Nanobody mutations against acyl carrier protein

The target is acyl carrier protein: MSRHQEIFKLVEGLIKDHKGSEYEVTLDLDLRKDLEVDSVDLMEYIIYLEEAYQIDIPDKDIDAMATVGDMVDYVLKKTSK

The starting nanobody, numbered sequentially along its chain, is: QVQLVESGGGLAQAGGSLRLSCAASGRTDGIALIAWFRQPPGKEREFVAAGTWRRPKTYYADSVKGRFTISRDNAKNTVYLQMNSLKPEDTAVYYCAAIEKITPEIFRNPDYWGQGTQVTVSS

Modelled complex:
């Protein structure tokens, strides 16, 4: 599985744990409009990603993330060698 | 194995400030994150702020962002919550909590809780 696919699967798992296993997760899913989680739920996703990948995601970068795809791309970029 | 003791609560007027302390003791080397929660009268406990134990990263609920600041004194194993521009809706019992393992639902089941400290903000 590619690094992109691995990261997507992890993010998909986080969202399904909150929304239910039957919830459809795509790269185009809007984190705020479509997903409709509150800011604390999004914060939980961010904290988990930071610890899982040992990265720091500043608030400015979080604010710039619109979609699941943006989140996956960000993590991929921050963990690239 | 971790004991948490909150202090610094009390009565404040709207627009005032209070500083809460959370002293951690015991086997603190396993703590990943310290968080503050509050329970307003007749409401469920809600997240307020968190700071990572080893990194200088902080997180805030939208309702307190810009007004509350979390900080840490490493030498004393103590985490502080500086509460400025207090509002009557900040009235609550404030709890300190410690989280050893980061999971997707980290704010639902912290590993250790303090006993709480009452903050009352009069109008």
């Amino acid at each position: 599985m590619s690094r992109h696919q691995e990261i997507f699967k992890l993010v998909e798992g986080l969202i399904k744990d909150h929304k239910g296993s039957e919830y459809e997760v795509t790269l185009d899913l809007d984190l705020r409009k479509d997903l409709e989680v509150d800011s604390v739920d999004l914060m939980e996703y961010i904290i988990y990603l930071e610890e899982a990948y040992q990265i720091d995601i500043p608030d400015k970068d979080i604010d710039a993330m619109a979609t699941v795809g943006d989140m996956v791309d960000y993590v991929l970029k921050k963990t690239s060698k | 194995q971790v004991q948490l003791v909150e202090s610094g609560g009390g009565l404040a007027q709207a627009g005032g400030s209070l500083r809460l302390s959370c002293a951690a003791s015991g086997r603190t080397d396993g703590i990943a994150l310290i968080a503050w929660f509050r329970q307003p009268p007749g409401k469920e406990r809600e997240f307020v702020a968190a700071g990572t134990w080893r990194r200088p990263k902080t997180y805030y609920a939208d309702s307190v962002k810009g007004r509350f600041t979390i900080s840490r004194d490493n030498a004393k194993n103590t985490v502080y919550l500086q509460m400025n521009s207090l509002k009557p809706e900040d009235t609550a019992v404030y709890y300190c909590a410690a989280i050893e393992k980061i999971t997707p639902e980290i704010f639902r089941n912290p590993d250790y809780w303090g006993q709480g400290t009452q903050v009352t903000v009069s109008s």

Nothing here has been tested in a laboratory, and all structures and effects on binding are computed predictions.

Problem: What happens with the mutation Lys57→Trp in the nanobody's CDR2?

Solution: The variant ranks worse, and the starting design remains the current lead. Lys57 forms salt bridges with the target's Glu50 and Asp56. The tryptophan variant cannot be placed reliably, so its contacts are unknown, but losing a positive charge beside these acidic residues is a plausible cause.

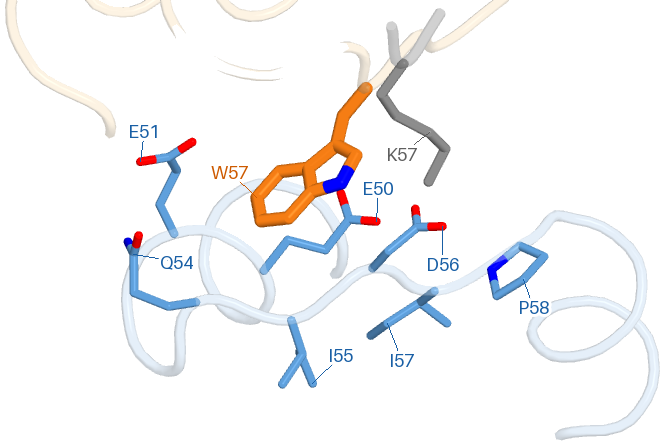
Lys57→Trp near the target's Glu50 and Asp56, with the old side chain in gray, the new one in orange and target residues in blue. These views use one predicted model apiece and draw its polar contacts as dashes; the text counts only contacts that most of the models share.

Problem: How does Leu33→His, in CDR1, affect the design?

Solution: Predicted affinity decreases, and Leu33 stays. Both side chains rest against the target's Ile47, but in the variant the binder's Ile102 and Ile106 lose touch with that residue, and Ile106 meets the target's Glu44 instead. A polar ring may be a poorer partner than leucine for the hydrophobic Ile47.

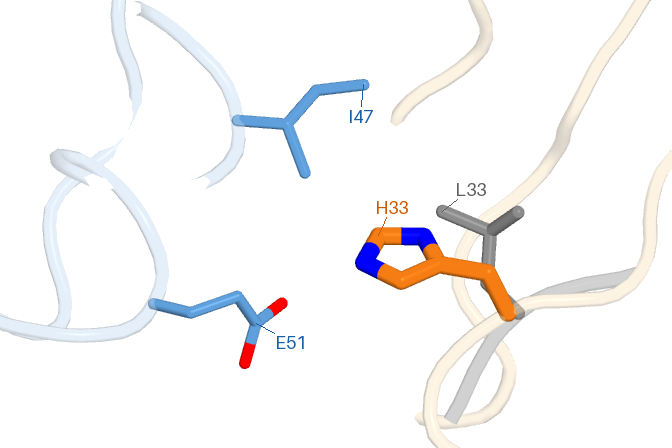
Leu33→His beside the target's Ile47 and Glu51.

Problem: What follows from Phe107→Leu in CDR3?

Solution: The ranking is about the same, so the current lead keeps Phe107. The ring lies across the target's Val40, Met43, Glu44 and Ile47. Leucine misses Val40 but reaches the others and adds a backbone hydrogen bond to Glu44. Nearby, the binder's Ile106 gains contact with Glu44 while Ile102 leaves Ile47. Either hydrophobic side chain seems able to cover this helical surface.

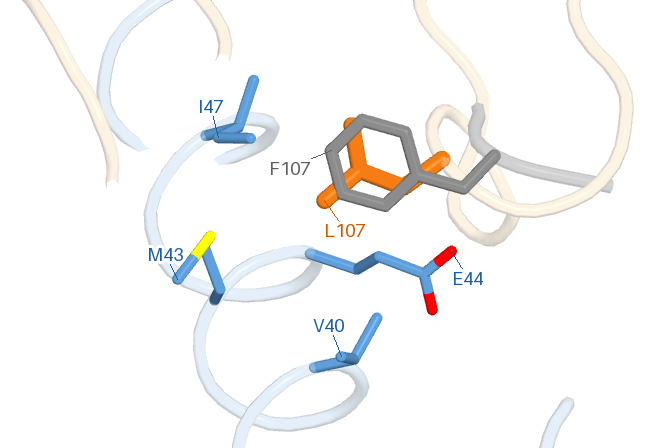
Phe107→Leu with the target's Val40, Met43, Glu44 and Ile47.

Problem: What does the charge reversal Lys101→Glu do in CDR3?

Solution: Predicted affinity hardly changes, and the mutation is not kept. Neither lysine nor glutamate holds a lasting contact with the target, which probably explains why the sign of the charge matters so little here.

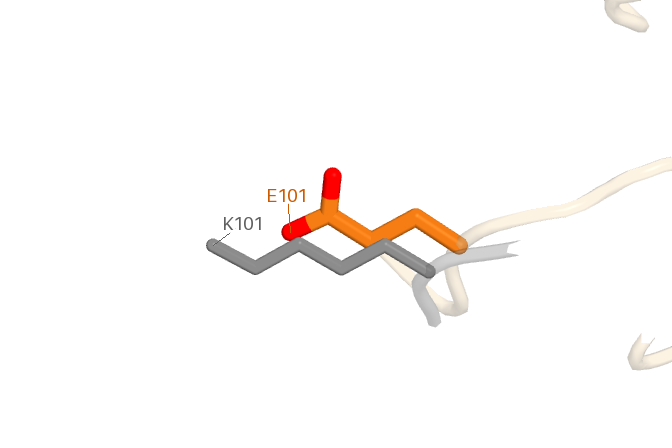
Lys101→Glu, with no target residue near enough to be drawn.

Problem: How does the variant with Pro104→Leu, also in CDR3, fare?

Solution: It ranks level with the current lead, and Pro104 stays. Proline sits against the target's Leu14 and Tyr48, while leucine keeps Leu14 and trades Tyr48 for Asp17. The exchange appears roughly even, suggesting that proline's rigid ring is not essential.

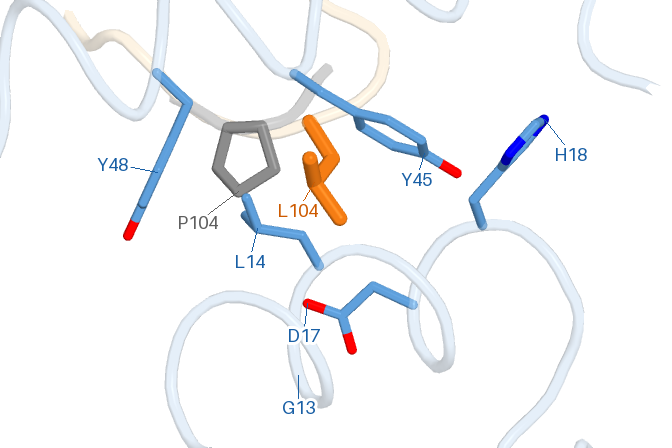
Pro104→Leu among the target's Leu14, Asp17, His18 and Tyr48.

Problem: What is the effect of Glu105→Arg in CDR3?

Solution: The mutation is predicted to improve binding, and this variant becomes the current lead. Glutamate only grazes the target's Asp17 and Glu44, which share its negative charge. Arginine forms a salt bridge with Glu44 and lies against the target's His18. The gain likely comes from replacing repulsion with attraction.

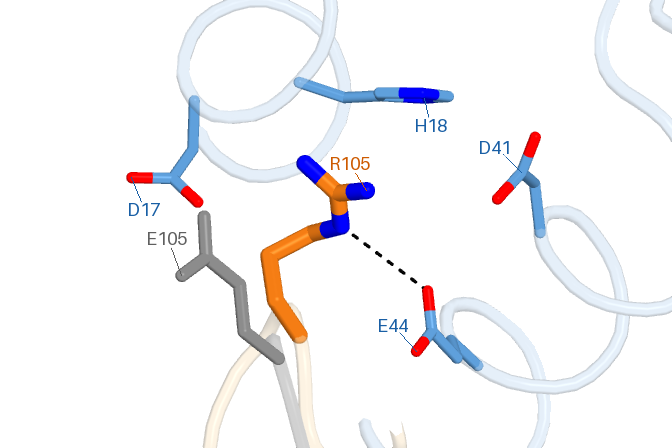
Glu105→Arg facing the target's Asp17, His18, Asp41 and Glu44.

Problem: What happens at the same position with Arg105→Phe?

Solution: Predicted affinity decreases, so Arg105 is retained. Phenylalanine still touches the target's His18 and also reaches Asp17, but it cannot form the salt bridge with Glu44. This suggests that arginine contributes through its charge, and that bulk against His18 is no substitute.

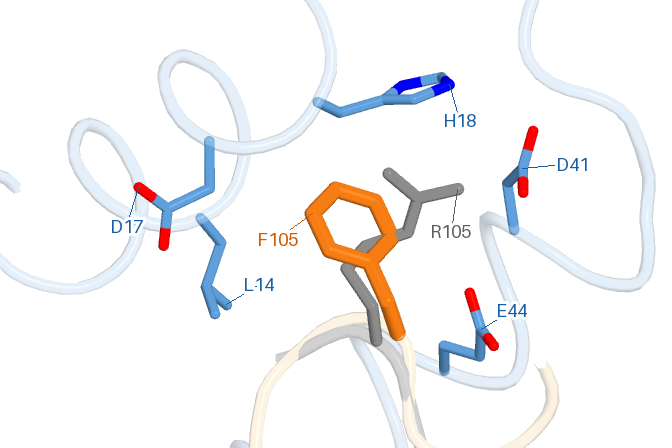
Arg105→Phe near the target's Asp17, His18, Asp41 and Glu44.

Problem: How does the design respond to Ile106→Val in CDR3?

Solution: The variant ranks better and takes over as the current lead, now carrying Arg105 and Val106. Isoleucine touches the target's Ile47, whereas the shorter valine sits against Glu44. Elsewhere, the binder's Leu33 loses contact with Ile47, and Phe107 with the target's Val40. These contacts do not explain the gain, though a smaller side chain may let the loop settle more comfortably.

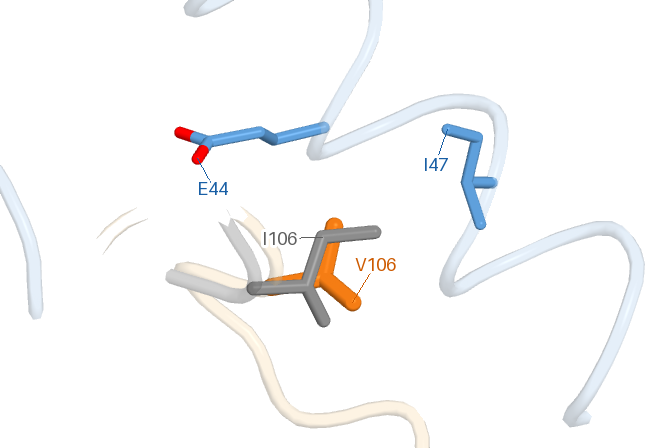
Ile106→Val beside the target's Glu44 and Ile47.

Problem: What comes of Tyr59→Ile in CDR2?

Solution: This mutation is predicted to impair binding and is dropped. Tyrosine covers the target's Met43 and Ile47 while its hydroxyl hydrogen-bonds to Glu50. Isoleucine keeps the hydrophobic contacts and adds the target's Val40, but has no group to bond with Glu50.

The surroundings shift too. The salt bridge to the target's Asp59 passes from the binder's Lys65 to its Lys57, the binder's Phe47 leaves Met43, and Phe107 regains Val40. The missing hydrogen bond is a likely cause of the decline, although these rearrangements may contribute.

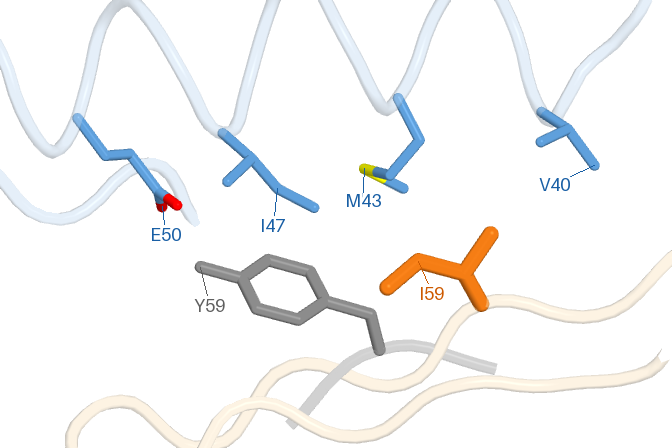
Tyr59→Ile with the target's Val40, Met43, Ile47 and Glu50.

Problem: What does Lys57→Arg do in CDR2?

Solution: Predicted affinity is essentially unchanged, and Lys57 remains. In the current lead, lysine forms a salt bridge with the target's Glu50 and a hydrogen bond to the backbone of the target's Ile57. Arginine reproduces both, as might be expected of another long, positively charged side chain.

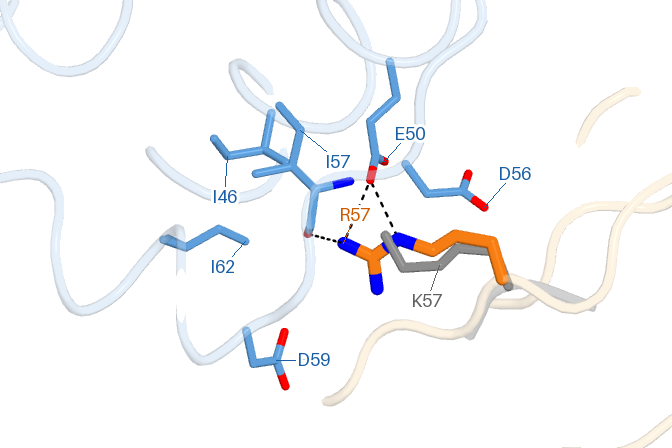
Lys57→Arg near the target's Glu50, Asp56, Ile57 and Asp59.

Problem: What happens when Arg105→Glu restores the original CDR3 residue in the current lead?

Solution: The variant ranks far worse, and Arg105 stays. By this stage arginine forms salt bridges with the target's Asp41 and Glu44 and rests on His18, whereas glutamate merely brushes Glu44. The binder's Lys65 also loses its salt bridge to the target's Asp59, and Ile102 parts from the target's Tyr48. Phenylalanine only removed the attraction at this position, while glutamate probably adds repulsion that unsettles the wider interface.

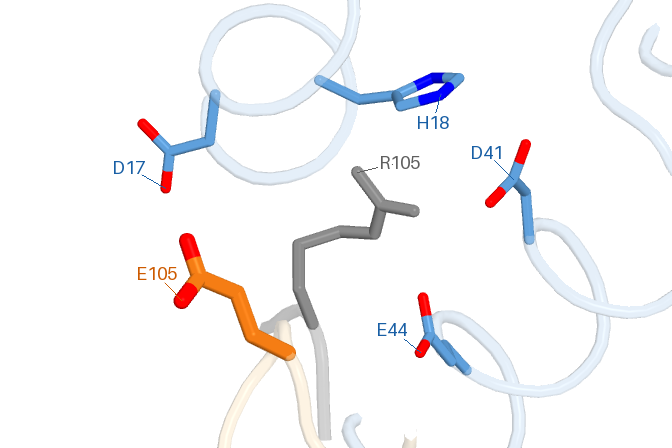
Arg105→Glu facing the target's Asp17, His18, Asp41 and Glu44.

Problem: How does Arg54→Ser, in CDR2, affect the design?

Solution: It makes little difference to the ranking and is not carried forward. Neither side chain engages the target consistently. As with the binder's Lys101, a positive charge without a partner seems to contribute little, even against an acidic protein.

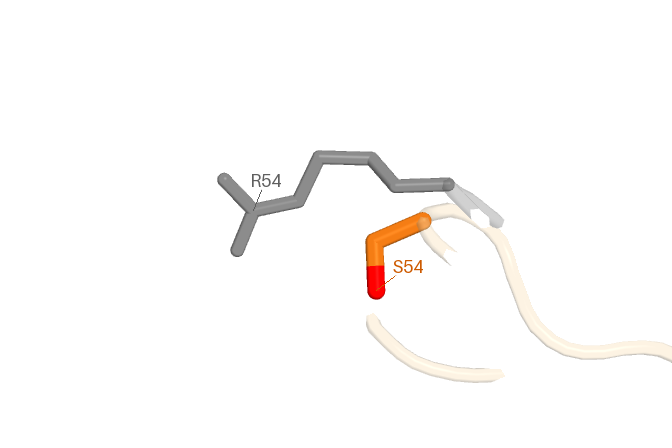
Arg54→Ser, with no target residue close enough to be shown.

Problem: What follows from Thr52→Arg in CDR2?

Solution: Predicted affinity increases, and the variant becomes the current lead, adding Arg52 to Arg105 and Val106. Threonine makes no persistent contact with the target. Arginine reaches across to form salt bridges with the target's Glu50 and Glu51 and a hydrogen bond to the backbone of its Ile47. Length and charge together probably account for the gain, bringing a previously idle position into contact with the acidic end of this helix.

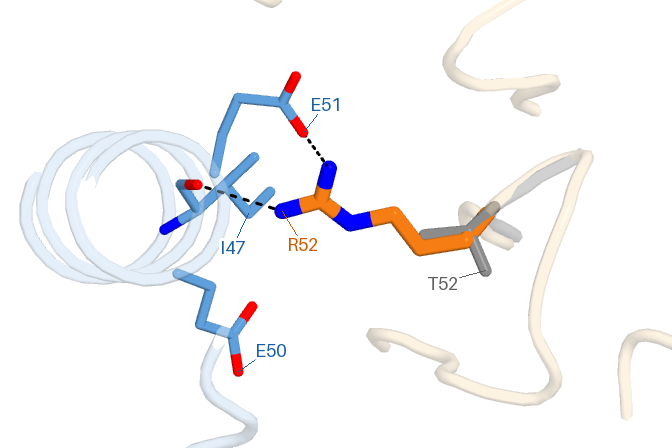
Thr52→Arg with the target's Ile47, Glu50 and Glu51.

Problem: With Arg52 in place, how does Lys57→Arg fare?

Solution: The variant ranks about the same as the current lead, which keeps its lysine. Lys57 now pairs with the target's Glu50 and leans on Asp56. Arginine keeps the Glu50 salt bridge and exchanges the Asp56 contact for a salt bridge with the target's Asp59 and a hydrogen bond to the backbone of its Ile57. The added polar contacts bring no clear benefit, perhaps because either residue already supplies the charge that matters.

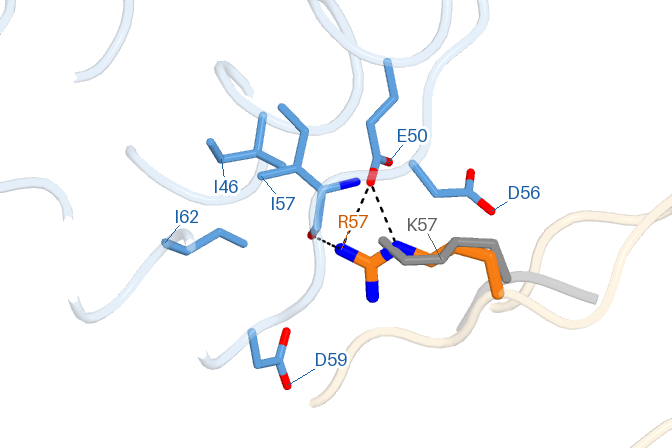
Lys57→Arg beside the target's Glu50, Asp56, Ile57 and Asp59.

Problem: What is the effect of Lys57→Tyr at this CDR2 position?

Solution: Tyrosine is predicted to impair binding, so Lys57 stays. The ring preserves the contact with the target's Asp56, but the salt bridge to Glu50 disappears. Taken with the tryptophan and arginine variants, this points to a preference for positive charge over an aromatic ring.

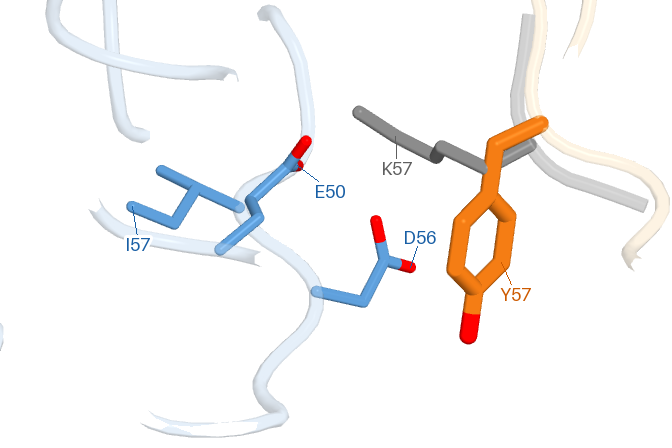
Lys57→Tyr near the target's Glu50, Asp56 and Ile57.

Problem: What does Ala32→Asn do in CDR1?

Solution: Predicted affinity holds steady, and the mutation is not adopted. Alanine has no regular contact with the target, while asparagine forms a hydrogen bond to the target's Glu51. That bond may do little more than replace the ones both groups would otherwise make with water.

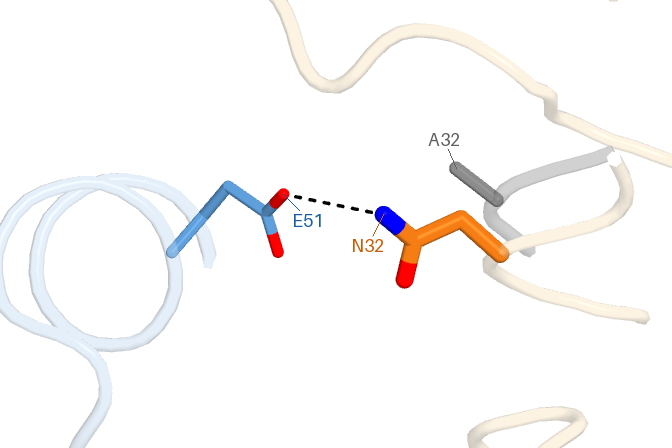
Ala32→Asn beside the target's Glu51.

The best design overall carries Thr52→Arg, Glu105→Arg and Ile106→Val. It ranks far better than the starting nanobody, and its interface is predicted with confidence.

Its sequence is: QVQLVESGGGLAQAGGSLRLSCAASGRTDGIALIAWFRQPPGKEREFVAAGRWRRPKTYYADSVKGRFTISRDNAKNTVYLQMNSLKPEDTAVYYCAAIEKITPRVFRNPDYWGQGTQVTVSS

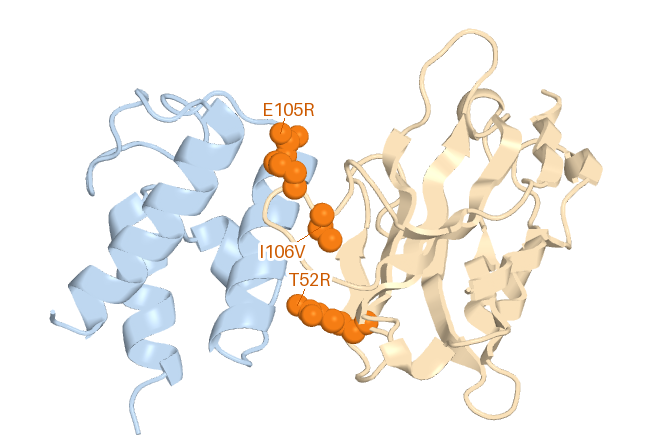
The whole final complex, with the target in pale blue, the binder in pale orange and the side chains that differ from the start as orange spheres.

Against this target, the predictions favor hydrophobic cover for a helical patch, surrounded by positive charges that reach acidic partners. The binder's Phe47, Tyr59, Val106 and Phe107 share the target surface formed by Val40, Met43, Glu44 and Ile47, while Ile102 and Pro104 extend the cover to the target's Tyr48 and Leu14. Binder position 59 does better with tyrosine, which also hydrogen-bonds to the target's Glu50, than with isoleucine. Valine is preferred to isoleucine at 106, and leucine is tolerated at 104 and 107.

Around that patch, the predictions favor arginine at binder position 105 for the target's Asp41 and Glu44, arginine at 52 for Glu50 and Glu51, and lysine or arginine at 57 for Glu50. In the final model, the binder's Arg55 and Lys65 also pair with the target's Asp56 and Asp59, respectively, and its Asp62 hydrogen-bonds to the target's Ser39, though none of these was mutated.

The predictions argue most strongly against glutamate at binder position 105, and also against aromatic replacements for the charges at 57 and 105 and histidine at 33. Charge changes at 54 and 101, which lack steady target partners, make little difference, and an added hydrogen bond at 32 is not enough to raise predicted affinity.